Side-chain replacements in a nanobody against a DnaB-like N-terminal domain

The surface covered by this nanobody was formed by helices and neighbouring loops, with exposed leucines lying among acidic, polar and basic side chains. It belonged to a DNA helicase DnaB-like N-terminal domain-containing protein from unclassified Acidobacteriota. All structures and changes in binding described here came from computation, not measurement.

Target sequence: MPTREEILATEAKVLQAMCAGTPEGTVWDQGMLLLGAYPFQDVIHQLIFDTLQEINTDLPAVIRQQLAARLTRKGFPAVDTEKFLAASVLAGEEAVALMKKLREWSRGEVRPDATVR

Starting nanobody: EVQLVESGGGLVQPGGSLRLSCAASGVTTSNSIMGWFRQAPGKGREFVATHDIYDGSVRTNYADSVKGRFTISRDNAGNSVYLQMNSLRAEDTAVYYCLFVSESPDGGFIRNYYWGQGTQVTVSS

Modelled complex:
Amino acid sequence: MPTREEILATEAKVLQAMCAGTPEGTVWDQGMLLLGAYPFQDVIHQLIFDTLQEINTDLPAVIRQQLAARLTRKGFPAVDTEKFLAASVLAGEEAVALMKKLREWSRGEVRPDATVR
Amino acid sequence: EVQLVESGGGLVQPGGSLRLSCAASGVTTSNSIMGWFRQAPGKGREFVATHDIYDGSVRTNYADSVKGRFTISRDNAGNSVYLQMNSLRAEDTAVYYCLFVSESPDGGFIRNYYWGQGTQVTVSS
Repeated sequence: MPTREEILATEAKVLQAMCAGTPEGTVWDQGMLLLGAYPFQDVIHQLIFDTLQEINTDLPAVIRQQLAARLTRKGFPAVDTEKFLAASVLAGEEAVALMKKLREWSRGEVRPDATVR
Repeated sequence: EVQLVESGGGLVQPGGSLRLSCAASGVTTSNSIMGWFRQAPGKGREFVATHDIYDGSVRTNYADSVKGRFTISRDNAGNSVYLQMNSLRAEDTAVYYCLFVSESPDGGFIRNYYWGQGTQVTVSS
């Protein structure tokens, strides 16, 4: 079982890859599919993901343009967005593998948007 | 080899309906995710809907812009995903792409995810 510290570090890496892309290109779309119902452990991580859903684009330049402004409008001007907008060093397949790990680690948790009984 | 084939696109008036299909072959469907994305000319790709089979349970998620109008579903075998699109608007005009991701750690897949070729939806009066 992963530690909370390991979970939070993994969440940050995945969000960075979704926001800034990887050297091989965007993984934003895989993140939208894999993490749509994933319950982020860090409140700021969940807020960033929710904001990515609102922006709803795979274009890193648009995400960079809008992320801080949208967080400010939501009442969170102090979020350090630059660490998530820094270029990711993960390979694209590594980022997707980490997304799958987050889903596996959250196994059995109640998810807010679940529509299945 | 995984292959995804989309169909069902076309030209429709505002307020009309279309049903998209995506047939997957070469896949294992337990613990898998299928979904729809779309891209309009000159714009980035955007998320539309997800059908997620996780530990025998089904979860769906929708972009805010399509909630209440679009419904994602799968056939009983899980090989095909469908997108029922009602109350269509001009802003729904795009190429719609199917995506497949398996949760299996070792499922024999070459890549972590697979895309279809796209099907055009045009909403115009």

Residues are numbered sequentially along each chain, without an antibody numbering scheme. The starting binder met the target with its framework and all three variable loops, CDR1 to CDR3. Each round made one or more replacements in the parent sequence, meaning the best design up to that point, and was compared with it.

Round 1. F109G removed an aromatic side chain from the binder's CDR3, where it had made no steady contact with the target. The variant ranked far lower than the parent sequence and was dropped. It could not be placed on the target with confidence. No lost contact explained this, though glycine may have left this version of the loop too flexible.

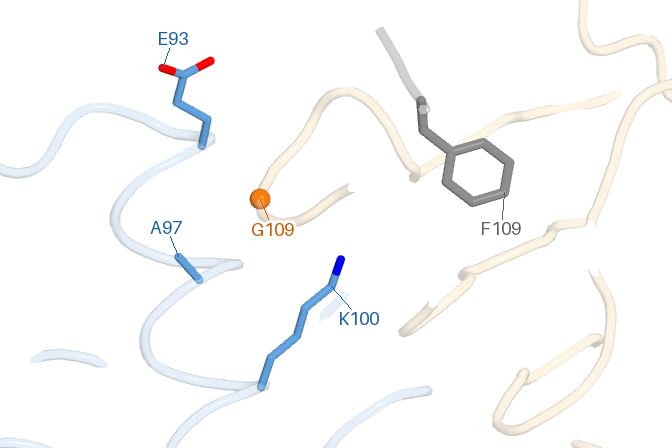
F109G laid onto the parent's pose near target E93, A97 and K100, with the old side chain gray, the new residue orange and the target's residues blue. Each close-up shows one of several predicted models, with close polar atoms joined by dashes; the text goes by what most predictions agree on, which may be fewer bonds.

Round 2. V58G in CDR2 was paired with I110K in CDR3. Binder V58 had grazed target T115 and V116, while I110 had no lasting contact. The pair came out far behind in the prediction and was discarded. Neither new residue engaged the target steadily. Binder N112 gained packing against target K100 and binder T50 lost it against target L33, but neither replacement could yet be singled out as the cause.

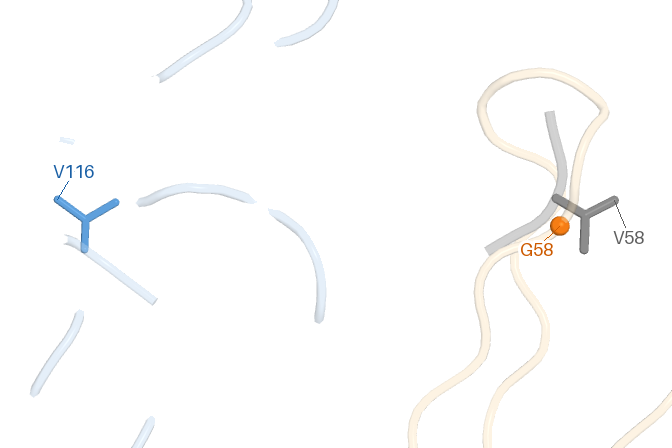
V58G, with target V116.

Round 3. I110K was tried alone, again putting a charge in place of a CDR3 isoleucine with no steady target contact. It scored far below the parent sequence, which was retained. The prediction settled on no reliable pose, so the lysine could have accounted for the previous result by itself. Perhaps the isoleucine supported the loop's shape, or the positive charge was unwelcome near target K100.

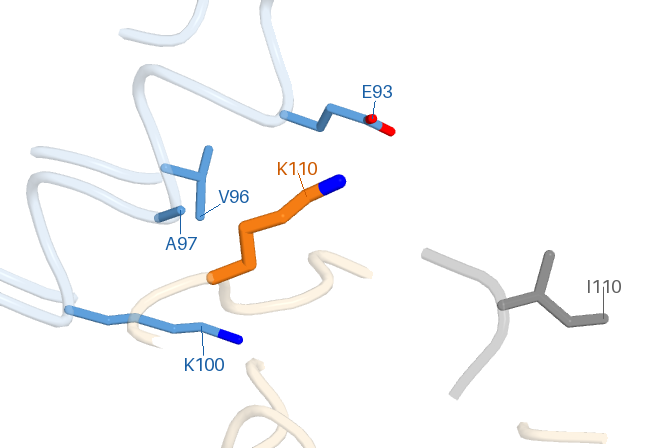
I110K laid onto the parent's pose, with target E93, V96, A97 and K100.

Round 4. Y54W enlarged a CDR2 tyrosine that had packed against target R103 and R107 and hydrogen-bonded to the R103 backbone. The variant ranked about level and was not adopted. Tryptophan kept the packing without the hydrogen bond, and binder E103 gained a salt bridge with target R107. Either ring can lie against arginine, which may explain the tolerance.

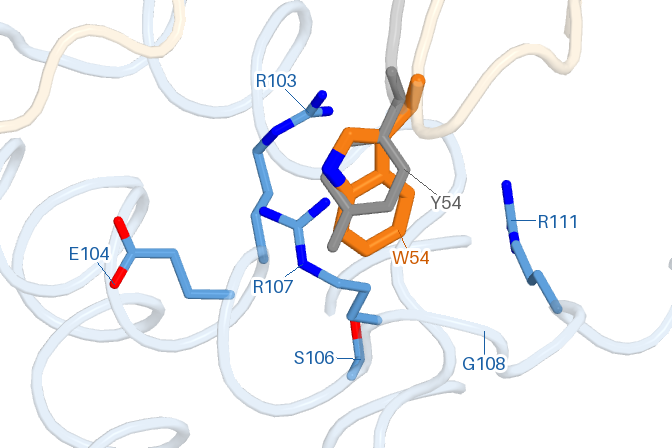
Y54W, with target residues including R103, E104 and R107.

Round 5. G35L in CDR1 came with V58I in CDR2. Binder G35 had just reached target L33, and V58 had brushed target T115 and V116. Together they were predicted to diminish binding, and neither was kept. L35 still only skimmed target L33, and I58 had no steady partner. The pose shifted, bringing new contacts with target G36, Q53 and N56 but separating binder I33 from target L33 and binder F37 from target W28 and D29. Added bulk may have disturbed the fit.

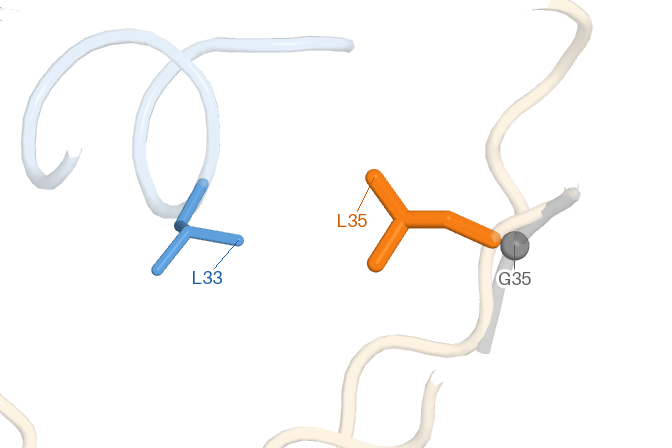
G35L beside target L33, with the old binder laid onto the new pose.

Round 6. I33F placed a ring in CDR1, where isoleucine had packed against target L33, L34 and R103. Predicted binding was essentially unchanged, and the parent sequence stayed. Phenylalanine touched the same residues, while binder F47 added packing on target Q53 and N56, and binder L99 on target D29. Either hydrophobic side chain apparently covered the leucines adequately.

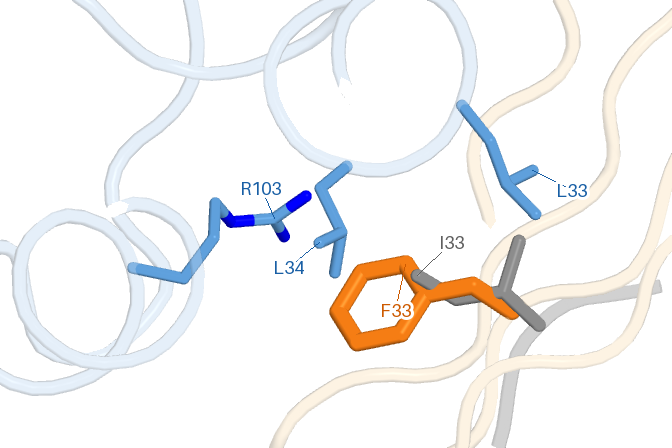
I33F, with target L33, L34 and R103.

Round 7. D52L exchanged a CDR2 aspartate, salt-bridged to target R103, for leucine. The replacement was predicted to diminish binding greatly and was set aside. No dependable pose emerged. Leucine is not much larger than aspartate but cannot pair with arginine's charge, so the result suggested that this salt bridge helped locate the binder.

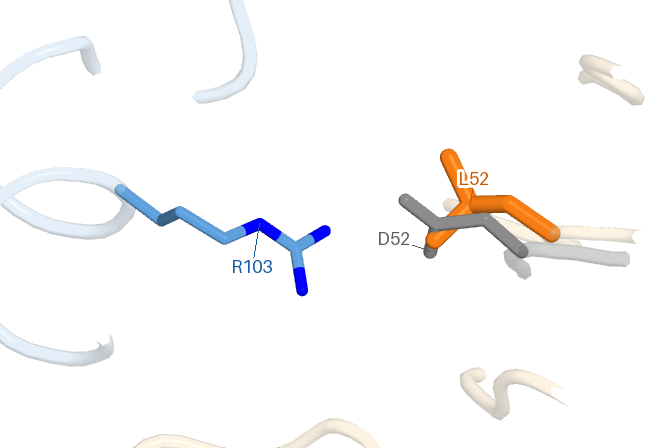
D52L, with target R103.

Round 8. T50D in CDR2 and L99A in CDR3 altered binder residues that had both packed against target L33. The variant scored below the parent sequence and was not carried forward. It took a different pose, in which D50 formed a salt bridge with target R103 and A99 still touched target L33. The new charge pair probably did not make up for poorer cover of that leucine, although the two effects were not separated.

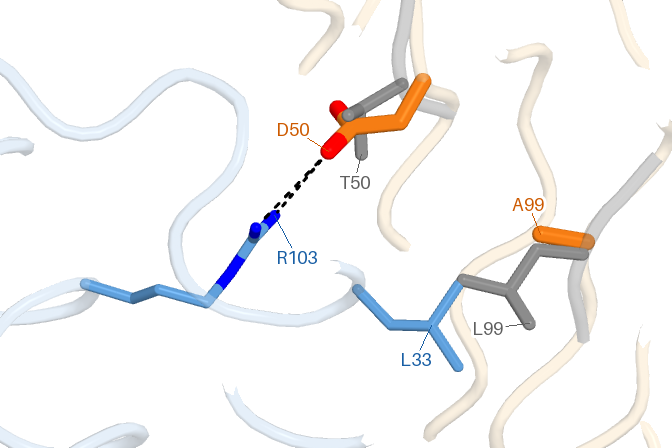
T50D and L99A beside target L33 and R103, with the old binder laid onto the new pose.

Round 9. G35R in CDR1 was combined with S57D in CDR2. The glycine had lightly touched target L33, and the serine had no regular partner. This design ranked far lower and was abandoned. Its position on the target was uncertain. As with leucine in round 5, a large residue at binder position 35 may have crowded the interface, but S57D could also have contributed.

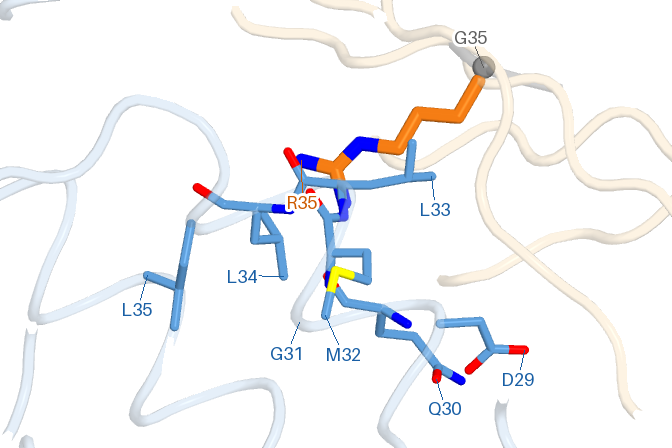
G35R laid onto the parent's pose, with target D29 through L35.

Round 10. G35L returned, with N112R and Y113W in CDR3. Binder G35 had grazed target L33, N112 had packed on target V96, and Y113 had packed against and hydrogen-bonded to target Q30. The trio came out far behind in the prediction, leaving the parent sequence in place. No trustworthy pose was found. Every replacement added bulk at an existing contact, so crowding was plausible, though not traceable to one residue.

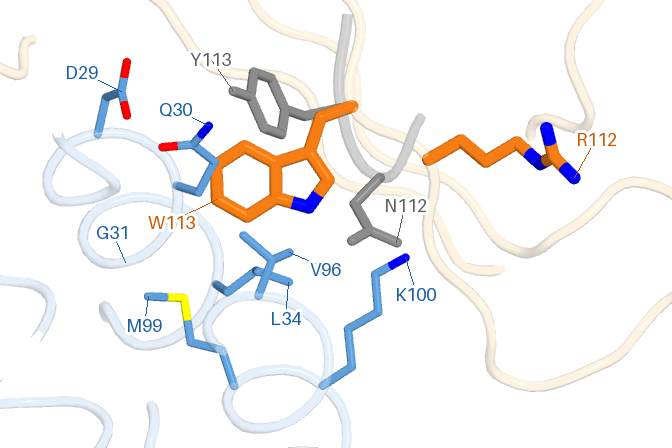
Y113W and N112R laid onto the parent's pose, with target residues including Q30, V96 and K100.

Round 11. V58G in CDR2 was now paired with R111L in CDR3. Binder V58 had marginal contact with target T115 and V116, and R111 had no steady contact. The variant ranked higher and became the parent sequence. G58 had no lasting partner, L111 just reached target K100, and binder I110 gained a backbone hydrogen bond to that lysine. Removing a positive charge may have let CDR3 approach it more closely, although neither replacement was tested alone.

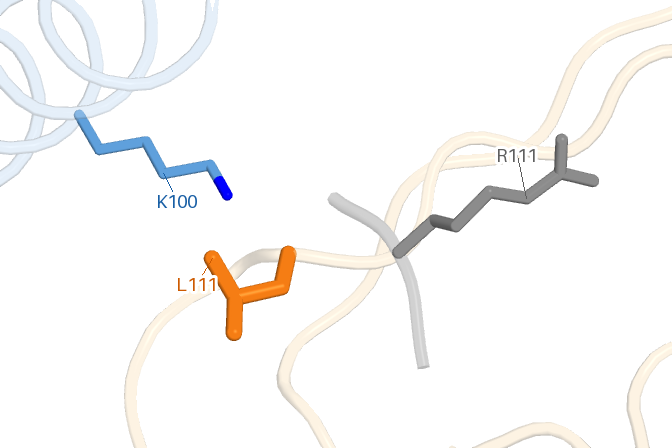
R111L beside target K100, with the old binder laid onto the new pose.

Round 12. S57R replaced a CDR2 serine that had no consistent contact with the target. The design scored about even with the new parent sequence and was not kept. Arginine found no steady partner either, suggesting that this position contributed little directly. Elsewhere, binder D64 came close to the similarly charged target E54.

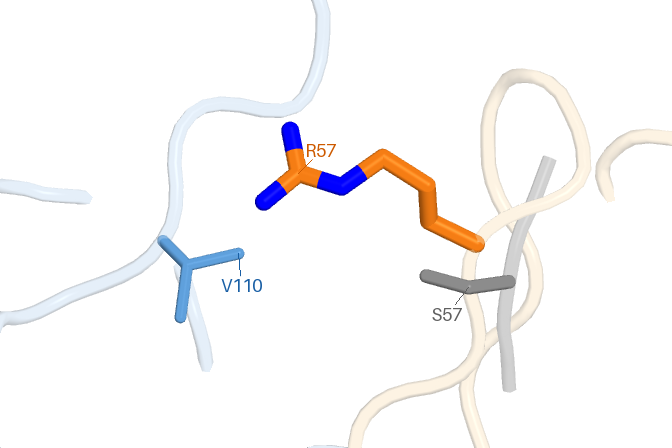
S57R, with target V110.

Round 13. V101F enlarged a CDR3 valine that, in the current parent sequence, packed only on target L33. It was predicted to boost binding and was carried forward. Phenylalanine reached target L33, L34 and K100, and binder Y113 regained its hydrogen bond to target Q30. The larger hydrophobic side chain probably covered more of the leucine patch and the lysine's hydrocarbon stem.

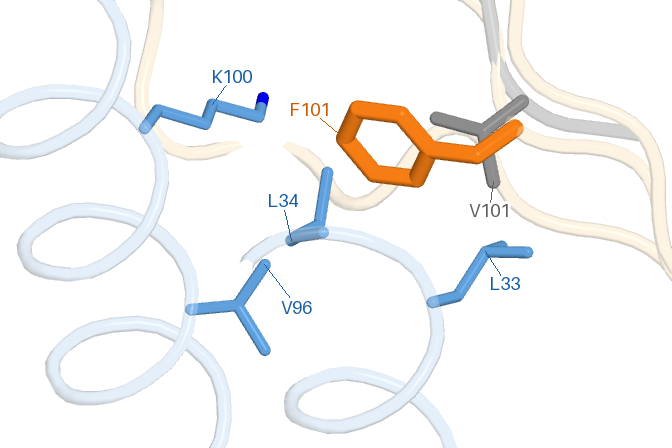
V101F, with target L33, L34, V96 and K100.

Round 14. Y54R in CDR2 accompanied P105A in CDR3. Binder Y54 had by now been packing against and hydrogen-bonding to target R107 and E109, while P105 had no steady contact. The ranking hardly moved, and the parent sequence stood. In a shifted pose, R54 packed on target R103 and R107 and hydrogen-bonded to target S106 and the R103 backbone. Binder D55 gained a salt bridge with target R107, and A105 remained unengaged. Repulsion between R54 and the target's arginines may have offset the new contacts.

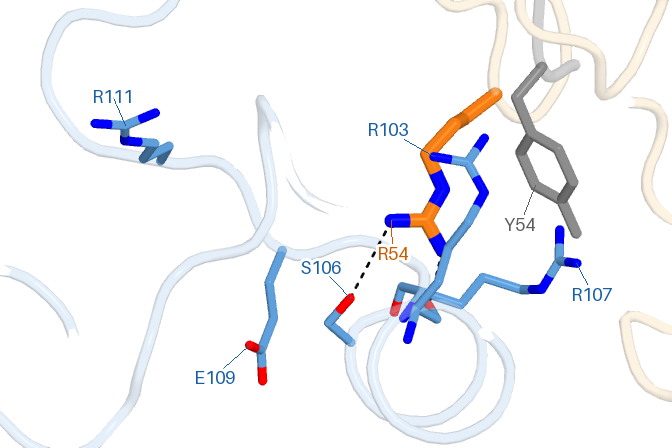
Y54R, with target R103, S106, R107, E109 and R111.

Round 15. G107S and G108P replaced adjacent CDR3 glycines, neither in steady contact with the target. The pair finished roughly level in the prediction and was not retained. S107 brushed target K100, and P108 had no regular partner. Binder Y113 lost its hydrogen bond to target Q30, and binder W115 its packing on target D29. The loop seemed to tolerate less flexible residues here without profiting from them.

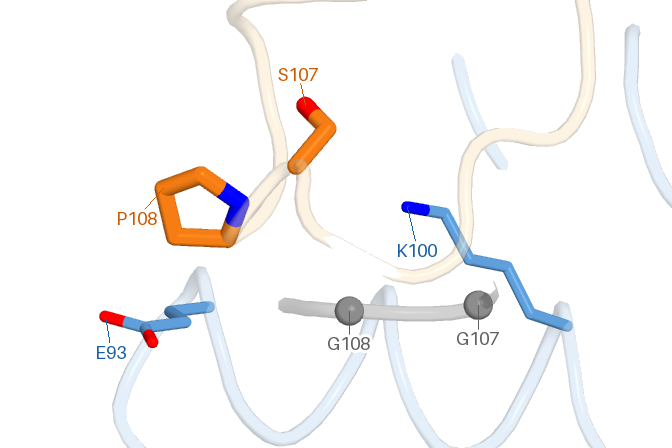
G108P and G107S near target E93 and K100, with the old binder laid onto the new pose.

Round 16. F101L, S102G and F109G were made together in CDR3. Binder F101 had packed on target L33, L34 and K100, whereas S102 and F109 had no steady contacts. The variant scored above the parent sequence and took its place. The pose shifted, with L101 on target L33 and L34, G102 unengaged and G109 grazing target K100. Binder E103 gained a salt bridge with that lysine, binder F37 traded target M32 for L33, and binder Y54 traded target R107 for R103. The glycines may have let the loop resettle, but no single replacement could be credited. F109G alone had ranked far lower in round 1, so its effect apparently depended on the surrounding sequence.

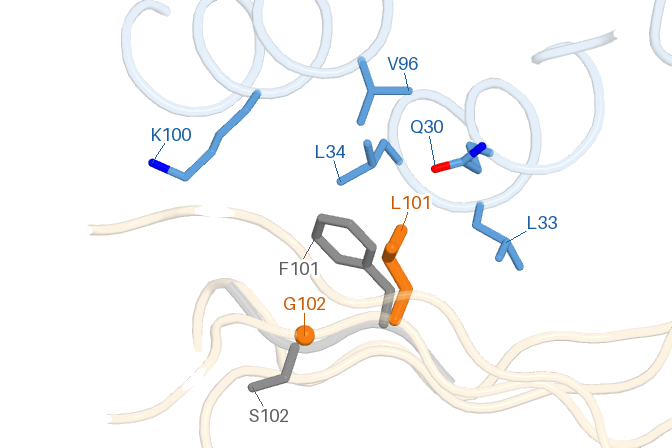
F101L and S102G, with target Q30, L33, L34, V96 and K100.

Round 17. D52P and D55F in CDR2 were combined with L101V in CDR3. Both binder aspartates had formed salt bridges with target R103, and L101 had packed on target L33 and L34. The combination ranked far lower and was rejected. P52 and F55 made no steady contact, and V101 reached only target L33. The pose shifted, and binder E103 lost its salt bridge with target K100. Lost charge pairing and thinner hydrophobic cover probably both mattered, in line with rounds 7 and 13.

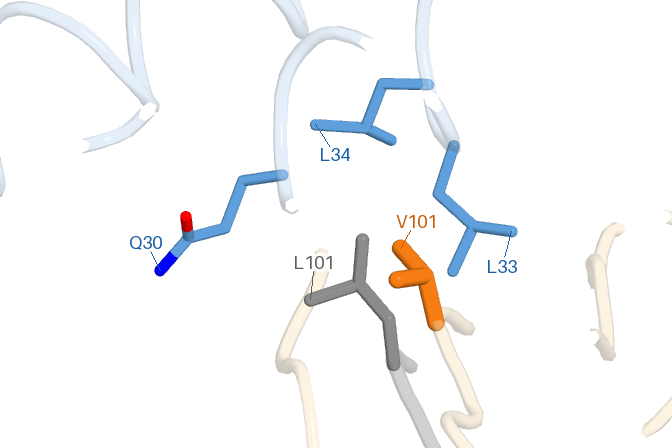
L101V, with target Q30, L33 and L34.

The best design overall came from round 16. It carried V58G, V101L, S102G, F109G and R111L relative to the start, ranked far higher than that design, and had a confidently predicted interface.

Final nanobody: EVQLVESGGGLVQPGGSLRLSCAASGVTTSNSIMGWFRQAPGKGREFVATHDIYDGSGRTNYADSVKGRFTISRDNAGNSVYLQMNSLRAEDTAVYYCLFLGESPDGGGILNYYWGQGTQVTVSS

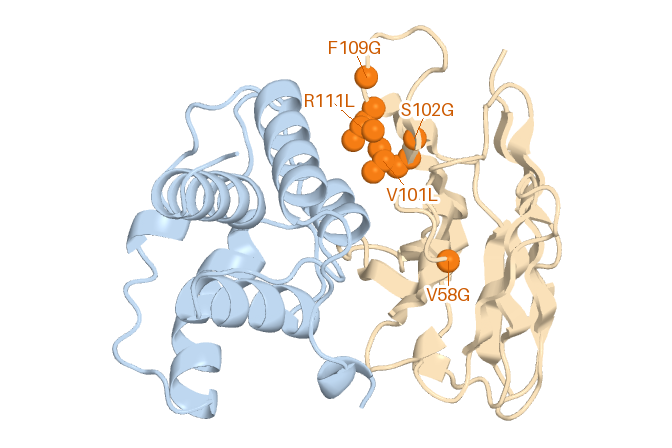
The whole final complex, with the target pale blue, the binder pale orange and the side chains that differ from the start as orange spheres.

The predictions favored hydrophobic cover for target L33 and L34, supplied chiefly by binder I33, F37, L101 and L111. At binder position 101, phenylalanine outranked valine, and leucine served in the best design. Beside that patch, they favored acidic partners for the target's positive charges: binder D52 and D55 for target R103, and binder E103 for target K100. Of these, only D52 was tested alone. Binder position 54 accepted tyrosine, tryptophan or arginine, all large enough to lie against the target's basic side chains.

The final model also used binder R45 to pair with target D29 and D58, binder E46 and F47 to meet target N56, and binder F37 and Y113 to cover target W28 to Q30. Those framework residues were never replaced, so their importance was inferred from contacts alone.

The predictions argued against removing the acid at binder position 52 or putting lysine at 110 and, less directly, against bulk at 35 or weaker packing at 50 and 99. They favored a CDR3 that could settle against target K100, with leucine in place of arginine at 111, and with glycine at 109 only alongside other changes to that loop.